# Editing a minibinder against an IrrE N-terminal-like protein

A loop tryptophan is the most distinctive residue of this site on the target, an IrrE N-terminal-like domain-containing protein from *Companilactobacillus*. The site also includes two loop aspartates, hydrophobic strand residues and a helix arginine. All structures here are predicted, and every outcome reflects a computed assessment of the interface rather than a measurement.

Target sequence: MSDVTTYLLNYALDNHIGFELLNGIDSDWPSLAIPERNMMFINTNWYKQEELPMVVAHEIGHMLNGDSCYMYDKSGVGKINAESAANKVAIDLLLQYCKDYDIHFNSYIMFLQQFCIPLRYEYIAKRKMVVM

Starting binder: QLLRRRRLRLLQMRSEIVNRMLQELIDEFKEERRRRARDEDDDDDDDAPLYAAPAGASQEEMQKVWEDAASAVLDFMEKYDEEAEDEEELRRRR

A model of the two together, with the target as the first chain:
Amino acid sequence: MSDVTTYLLNYALDNHIGFELLNGIDSDWPSLAIPERNMMFINTNWYKQEELPMVVAHEIGHMLNGDSCYMYDKSGVGKINAESAANKVAIDLLLQYCKDYDIHFNSYIMFLQQFCIPLRYEYIAKRKMVVM
Amino acid sequence: QLLRRRRLRLLQMRSEIVNRMLQELIDEFKEERRRRARDEDDDDDDDAPLYAAPAGASQEEMQKVWEDAASAVLDFMEKYDEEAEDEEELRRRR
């Protein structure tokens, strides 16, 4: 398990976020957060292991935001907003990891590439990476 | 010391059972999707994005089935954990 994934799981423990690591299921089965049960299932057999840190950070984002599957918004707009909000939290967590481990990037694009974060988040990453 | 090793073994067994239960549900879900795709193969023009659900299942339906399956596994895990904790407490009191 990578250093960044361990950091994120320790963050979850410190914040009383329940999780279960699944290492024996299909490699293409997605991870899932169920905030109302205080549990996230992390598929550690995920076929793109380089994505796993962002996957874990994203599910932590859902847990922190409380994105309930029983929310009364069944529209696609509510889901898009929840996914975007979770990714913003994930970016915050990954930036904090880099700060705590003294990891530096020459550009915010390289940060996005390192953690498999979609490029559409470049303005958010740039703003968050600006000191001051 | 012995109680810690027994608890670790019980947690490992729980994890193996949970993974197997979930994989069986995944297999059923994938087989049902393959069966629906065959039934709709003769005249369906849904060459929608390759990652999208097969014809015959909406993304909302698939998400609900997934969450219901995960909830069932969670109910099992809670019962298993309660039984393990109760047994450990009884041993400690003796």

The 94-residue binder meets the target with two helices. Helix 1 follows the target from Glu20 to Trp29, while helix 2 covers target Leu32, Arg37, Met39 and Phe41. Each round edits the reference, meaning the best binder so far.

## Round 1: N19Q/L74A

N19Q/L74A is predicted to be harmful and is dropped. On helix 1, Gln19 keeps the hydrogen bonds to the backbone of target Asn23 and Gly24. On helix 2, Leu74 rests against target Arg37, Met39 and Phe41, whereas alanine only grazes Arg37. Uncovering that patch is a plausible cost, though this round cannot separate the edits.

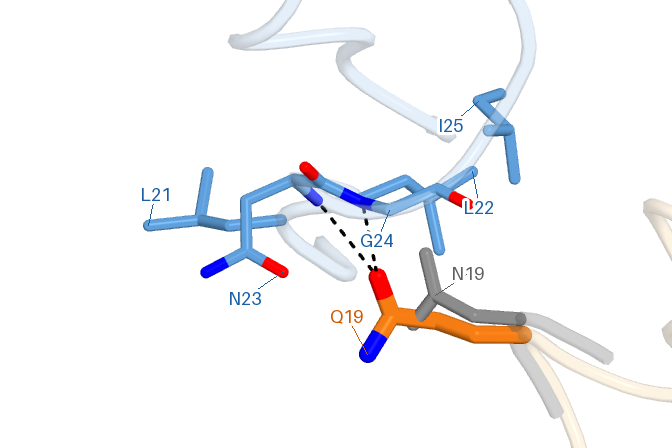
N19Q beside target Leu22, Asn23 and Gly24, with the old side chain gray, the new one orange and target residues blue. The close-ups each come from a single predicted structure, whose polar contacts are dashed; the text follows the consensus of the predictions, so the two can differ.

## Round 2: M13L

M13L is predicted to be harmless but brings no gain, so the reference stays. Neither methionine nor leucine makes lasting contact with the target from this helix 1 position.

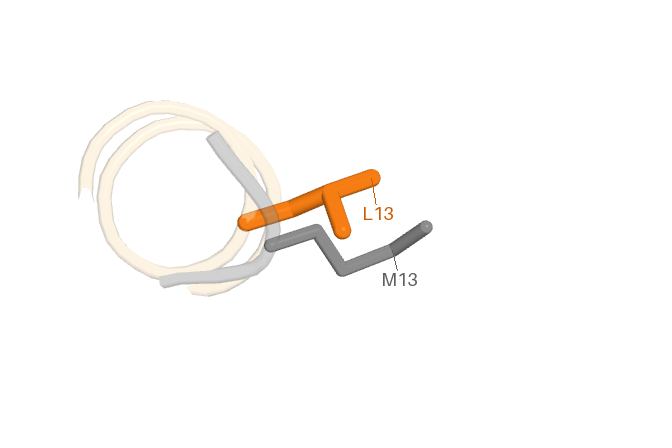
M13L, with no target residue near enough to draw.

## Round 3: Q23Y/E78W

The prediction for Q23Y/E78W is very harmful, and it is discarded. Binder Gln23 originally hydrogen-bonds to target Asp26, and binder Glu78 forms a salt bridge with target Arg37. With bulky aromatics replacing both polar residues, the binder cannot be placed reliably. Either edit could be responsible.

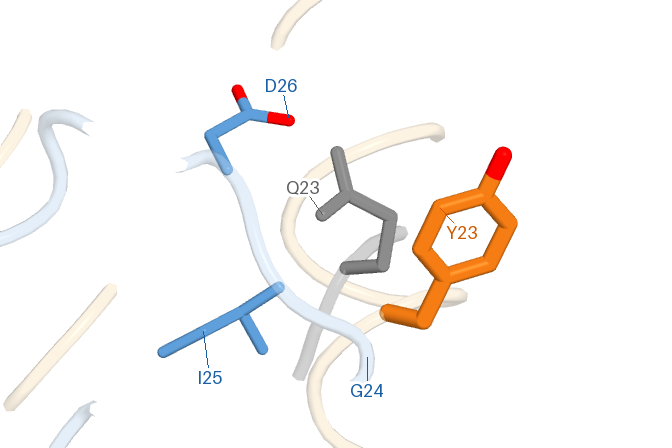
Q23Y near target Gly24, Ile25 and Asp26.

## Round 4: W66Y/S71W

W66Y/S71W, both on helix 2, is predicted to be harmful and is not kept. Tyr66 stays against target Trp29 but trades Leu32 for Pro30. Trp71 reaches target Ile34, Glu36 and Arg37, where serine only brushes Arg37. Meanwhile binder Phe29 and Lys30 lose their packing against target Trp29, suggesting that the new contacts disturb the fit elsewhere.

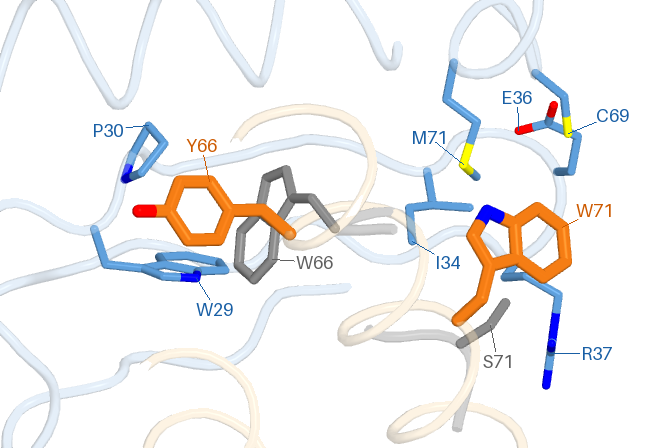
W66Y/S71W among target Trp29, Pro30, Ile34, Glu36 and Arg37.

## Round 5: F29R

F29R is predicted to be severely harmful, so phenylalanine stays. Binder Phe29, on helix 1, lies against target Trp29, and arginine there leaves no dependable model of the complex. Although arginine can stack on tryptophan, this spot appears to prefer a neutral hydrophobic ring.

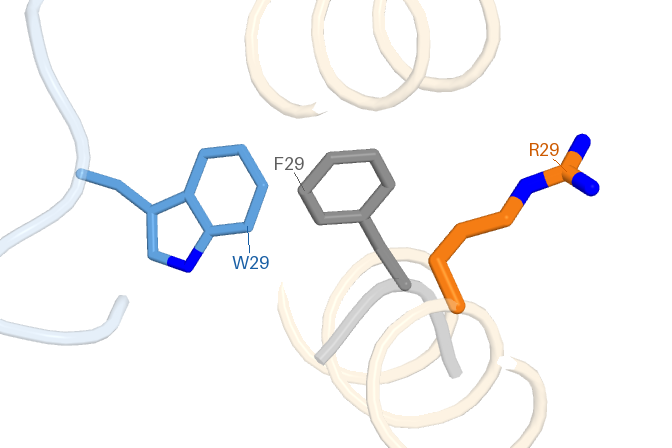
F29R next to target Trp29.

## Round 6: N19D/Q23E

N19D/Q23E comes out as harmful in the prediction and is set aside. Binder Asp19 retains the hydrogen bonds to the target backbone. Binder Glu23, however, loses glutamine's bonds to target Asp26 and its contact with Ile25, touching Gly24 instead. Added negative charge probably suits this acidic loop poorly.

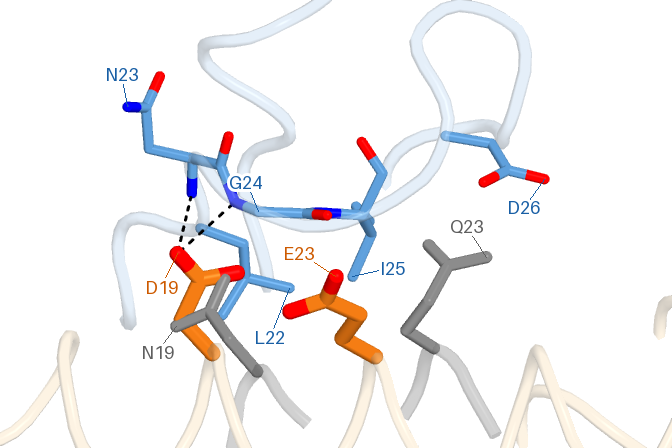
N19D/Q23E along the target from Leu22 to Asp26.

## Round 7: I26N/E67F

I26N/E67F is predicted to be highly harmful and is rejected. In the reference, binder Ile26 nestles against target Ile25, Asp26 and Trp29, and binder Glu67 against target Leu32 and Cys69. The edited binder's placement is too uncertain to distinguish lost hydrophobic contact at 26 from added bulk at 67.

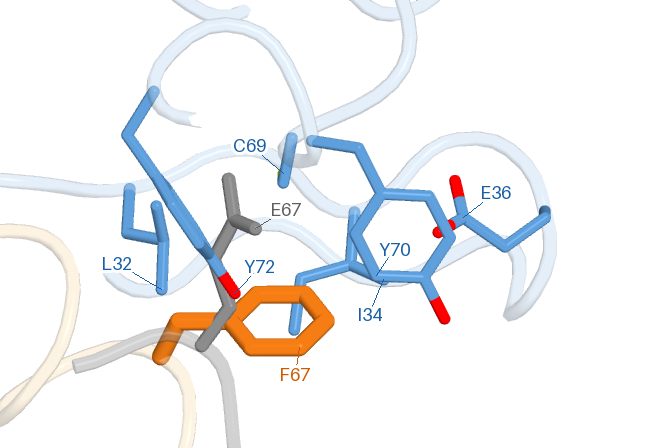
E67F near target Leu32, Ile34, Cys69 and Tyr72.

## Round 8: I26V

I26V is predicted to be harmful, and isoleucine remains. Valine, one carbon smaller, still meets target Asp26 and Trp29 but no longer Ile25. Isoleucine's extra reach seems to help helix 1 sit against the loop.

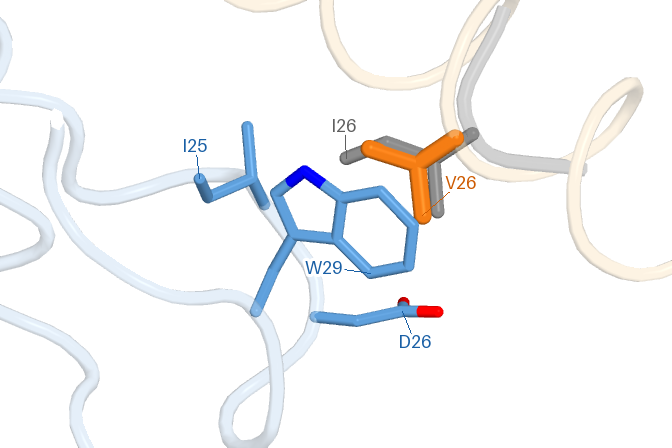
I26V facing target Ile25, Asp26 and Trp29.

## Round 9: M77N/E78A

The modelled effect of M77N/E78A is harmful, leaving the reference unchanged. On helix 2, Asn77 replaces methionine's packing against target Glu20 with a hydrogen bond, while Ala78 gives up the salt bridge to target Arg37. The new bond apparently does not make up for what is lost.

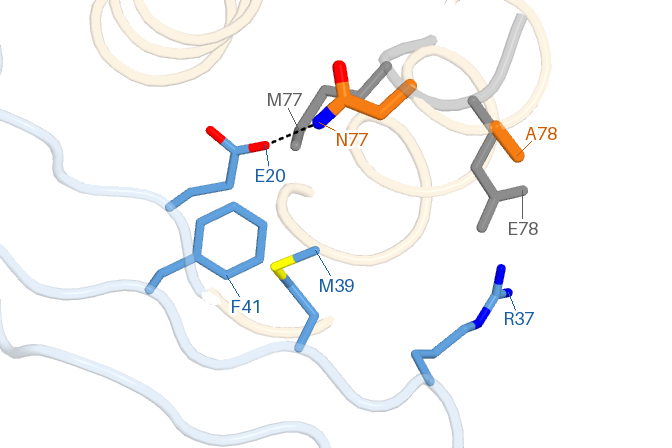
M77N/E78A with target Glu20, Arg37, Met39 and Phe41.

## Round 10: Q23E

Q23E alone is predicted to be very harmful and is dropped. The hydrogen bonds to the backbone and side chain of target Asp26 disappear, and glutamate merely skims target Gly24 and Ile25. It lacks glutamine's amide donor and probably repels the aspartate. The contacts do not explain why it costs less alongside N19D in round 6.

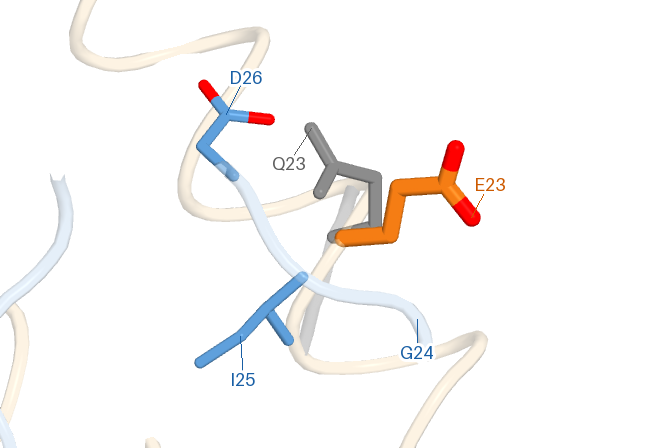
Q23E beside target Gly24, Ile25 and Asp26.

## Round 11: L22N/Q23R

L22N/Q23R is computed to be strongly harmful and is discarded. The edits replace binder Leu22, which touches the target's own Leu22, and the glutamine bonded to target Asp26. No trustworthy binding arrangement results. A positive charge near the acidic loop is not enough here, though the lost leucine confounds the comparison.

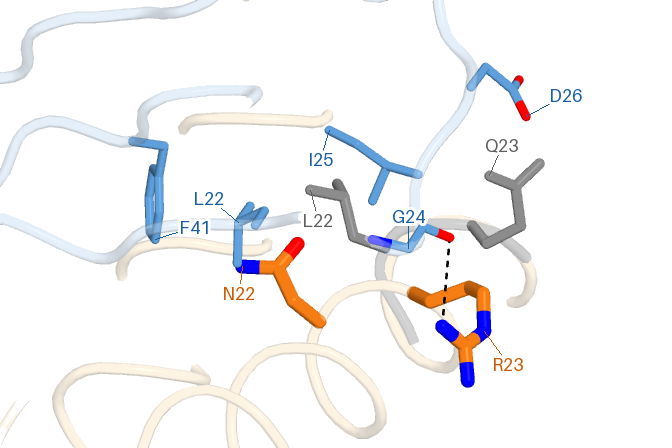
L22N/Q23R near target Leu22, Ile25, Asp26 and Phe41.

## Round 12: N19Q

N19Q alone is predicted to be helpful and gives the new reference. Glutamine loses asparagine's packing against target Gly24 but keeps the Leu22 contact and both backbone hydrogen bonds. It adds a bond to the side chain of target Asn23, plausibly through its longer reach. This points to L74A as the liability in round 1.

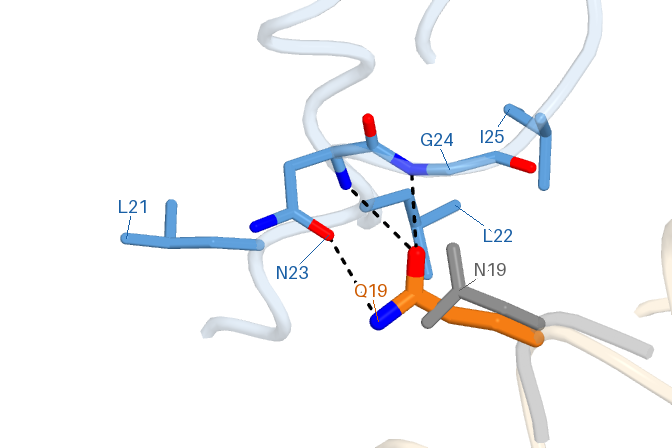
N19Q alongside target Leu22, Asn23 and Gly24.

## Round 13: E67R/L74V

E67R/L74V is predicted to be helpful, and both edits join N19Q in the reference. Binder Arg67 still touches target Leu32 and Cys69, and binder Val74 still covers target Arg37, Met39 and Phe41. Nearby, binder Ala70 gains contact with target Ile34, and binder Met77 with target Glu20. Helix 2 may settle more snugly, but neither edit can be credited alone.

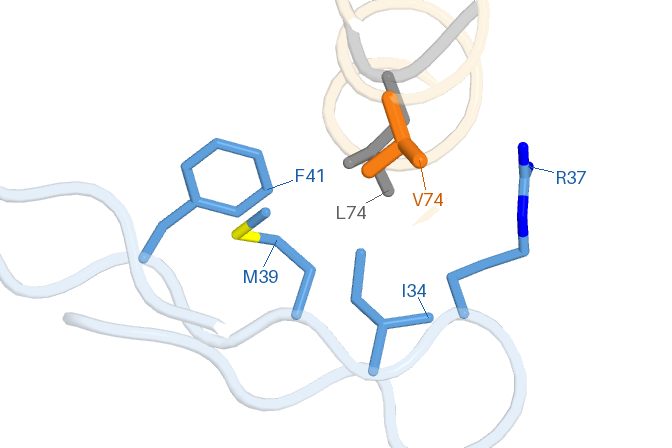
L74V among target Ile34, Arg37, Met39 and Phe41.

## Round 14: M62F/S71L

M62F/S71L is harmless in the prediction, with no clear change, and is not carried forward. Binder Phe62 meets target Trp29 and Pro30 as methionine does. Binder Leu71 exchanges the hydrogen bonds that serine now makes to target Arg37 for contact with Ile34, perhaps an even trade.

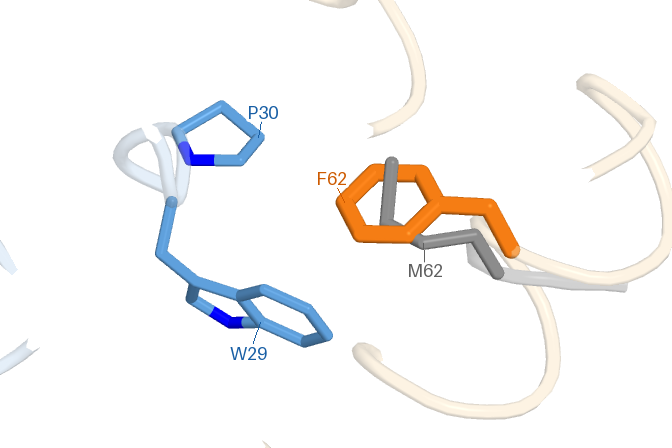
M62F beside target Trp29 and Pro30.

## Round 15: R6H/A70L

R6H/A70L is predicted to be harmful and is rejected. Binder position 6 has no stable target contact either way. Leu70 adds target Leu32 to alanine's partners, Ile34 and Phe41. However, binder Met62 leaves target Trp29 and Pro30, and binder Trp66 loses its hydrogen bond to the Pro30 backbone. The larger side chain may prop helix 2 away from the loop.

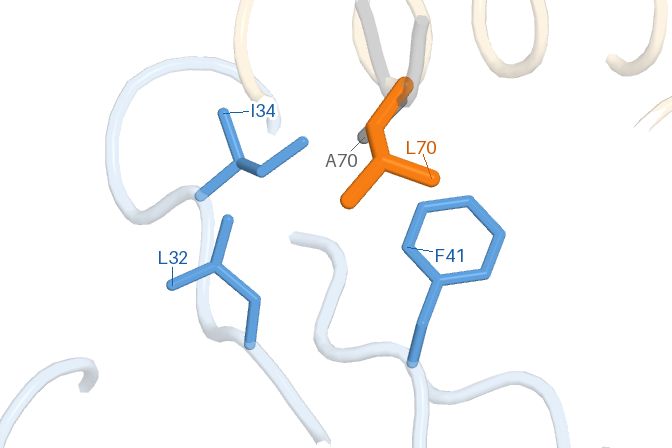
A70L facing target Leu32, Ile34 and Phe41.

## Round 16: V74A

The predicted effect of V74A is very harmful, so valine stays. Alanine touches target Arg37 but loses Met39 and Phe41. As round 1 suggests, a methyl group seems too short to cover this hydrophobic patch.

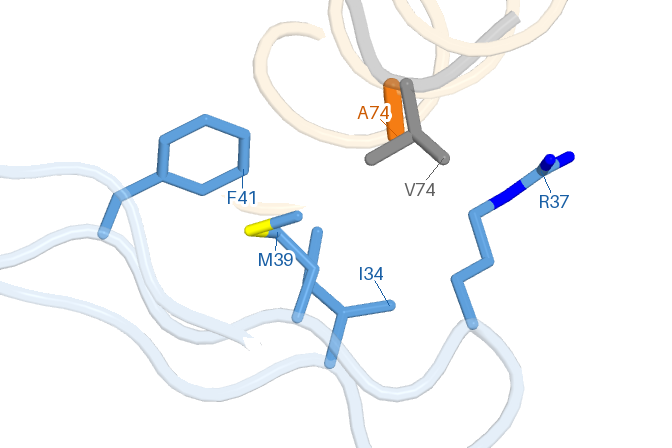
V74A with target Ile34, Arg37, Met39 and Phe41.

## Round 17: L25G/M77V

L25G/M77V is predicted to be severely harmful and is dropped. Binder Met77 spans target Glu20, Met39 and Phe41, whereas valine scarcely reaches the first two. Binder position 25 has no persistent target contact, but glycine could destabilize helix 1. Both edits may contribute.

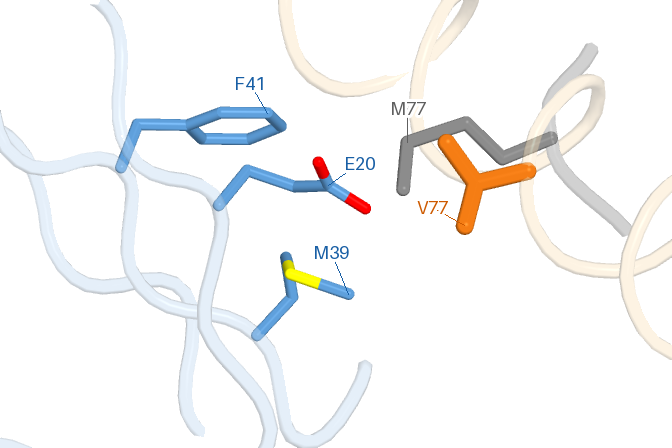
M77V near target Glu20, Met39 and Phe41.

## The resulting design

The best design is the round 13 reference, N19Q/E67R/L74V. It is predicted to be far better than the start, with a confidently modelled interface.

Final binder: QLLRRRRLRLLQMRSEIVQRMLQELIDEFKEERRRRARDEDDDDDDDAPLYAAPAGASQEEMQKVWRDAASAVVDFMEKYDEEAEDEEELRRRR

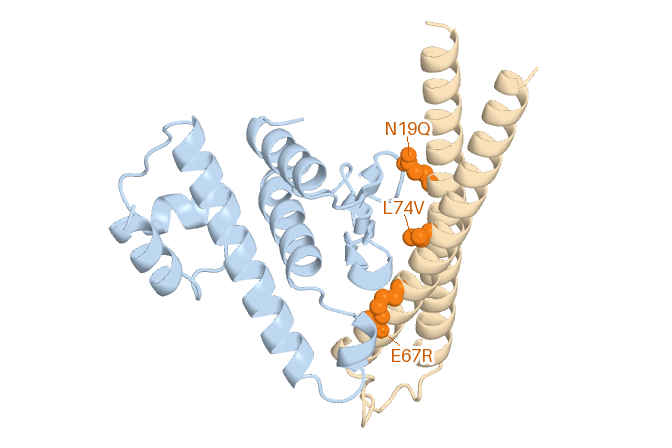
The final complex, with the target pale blue, the binder pale orange and side chains that differ from the start as orange spheres.

## What this target wants

On binder helix 1, the predictions favor neutral amides at 19 and 23, where glutamines hydrogen-bond to the target loop from Asn23 to Asp26. They also favor hydrophobic cover for target Trp29, supplied by binder Ile26 and Phe29 together with Trp66 and methionine or phenylalanine at 62 on helix 2.

Over the target's Ile34, Met39 and Phe41, side-chain size appears to matter. The favored binder has small Ala70, medium Val74 and long, flexible Met77, with Arg67 beside target Leu32. It also retains salt bridges, none tested alone, from binder Arg14 to target Glu20, binder Lys30 to target Asp26 and Asp28, and binder Asp75 and Glu78 to target Arg37.

In the binder, the predictions argue against glutamate at 23, valine at 26, arginine at 29 and alanine at 74. Paired edits suggest, less firmly, avoiding tyrosine or arginine at 23, polar residues at 22 and 26, added bulk at 70 and shorter side chains at 77.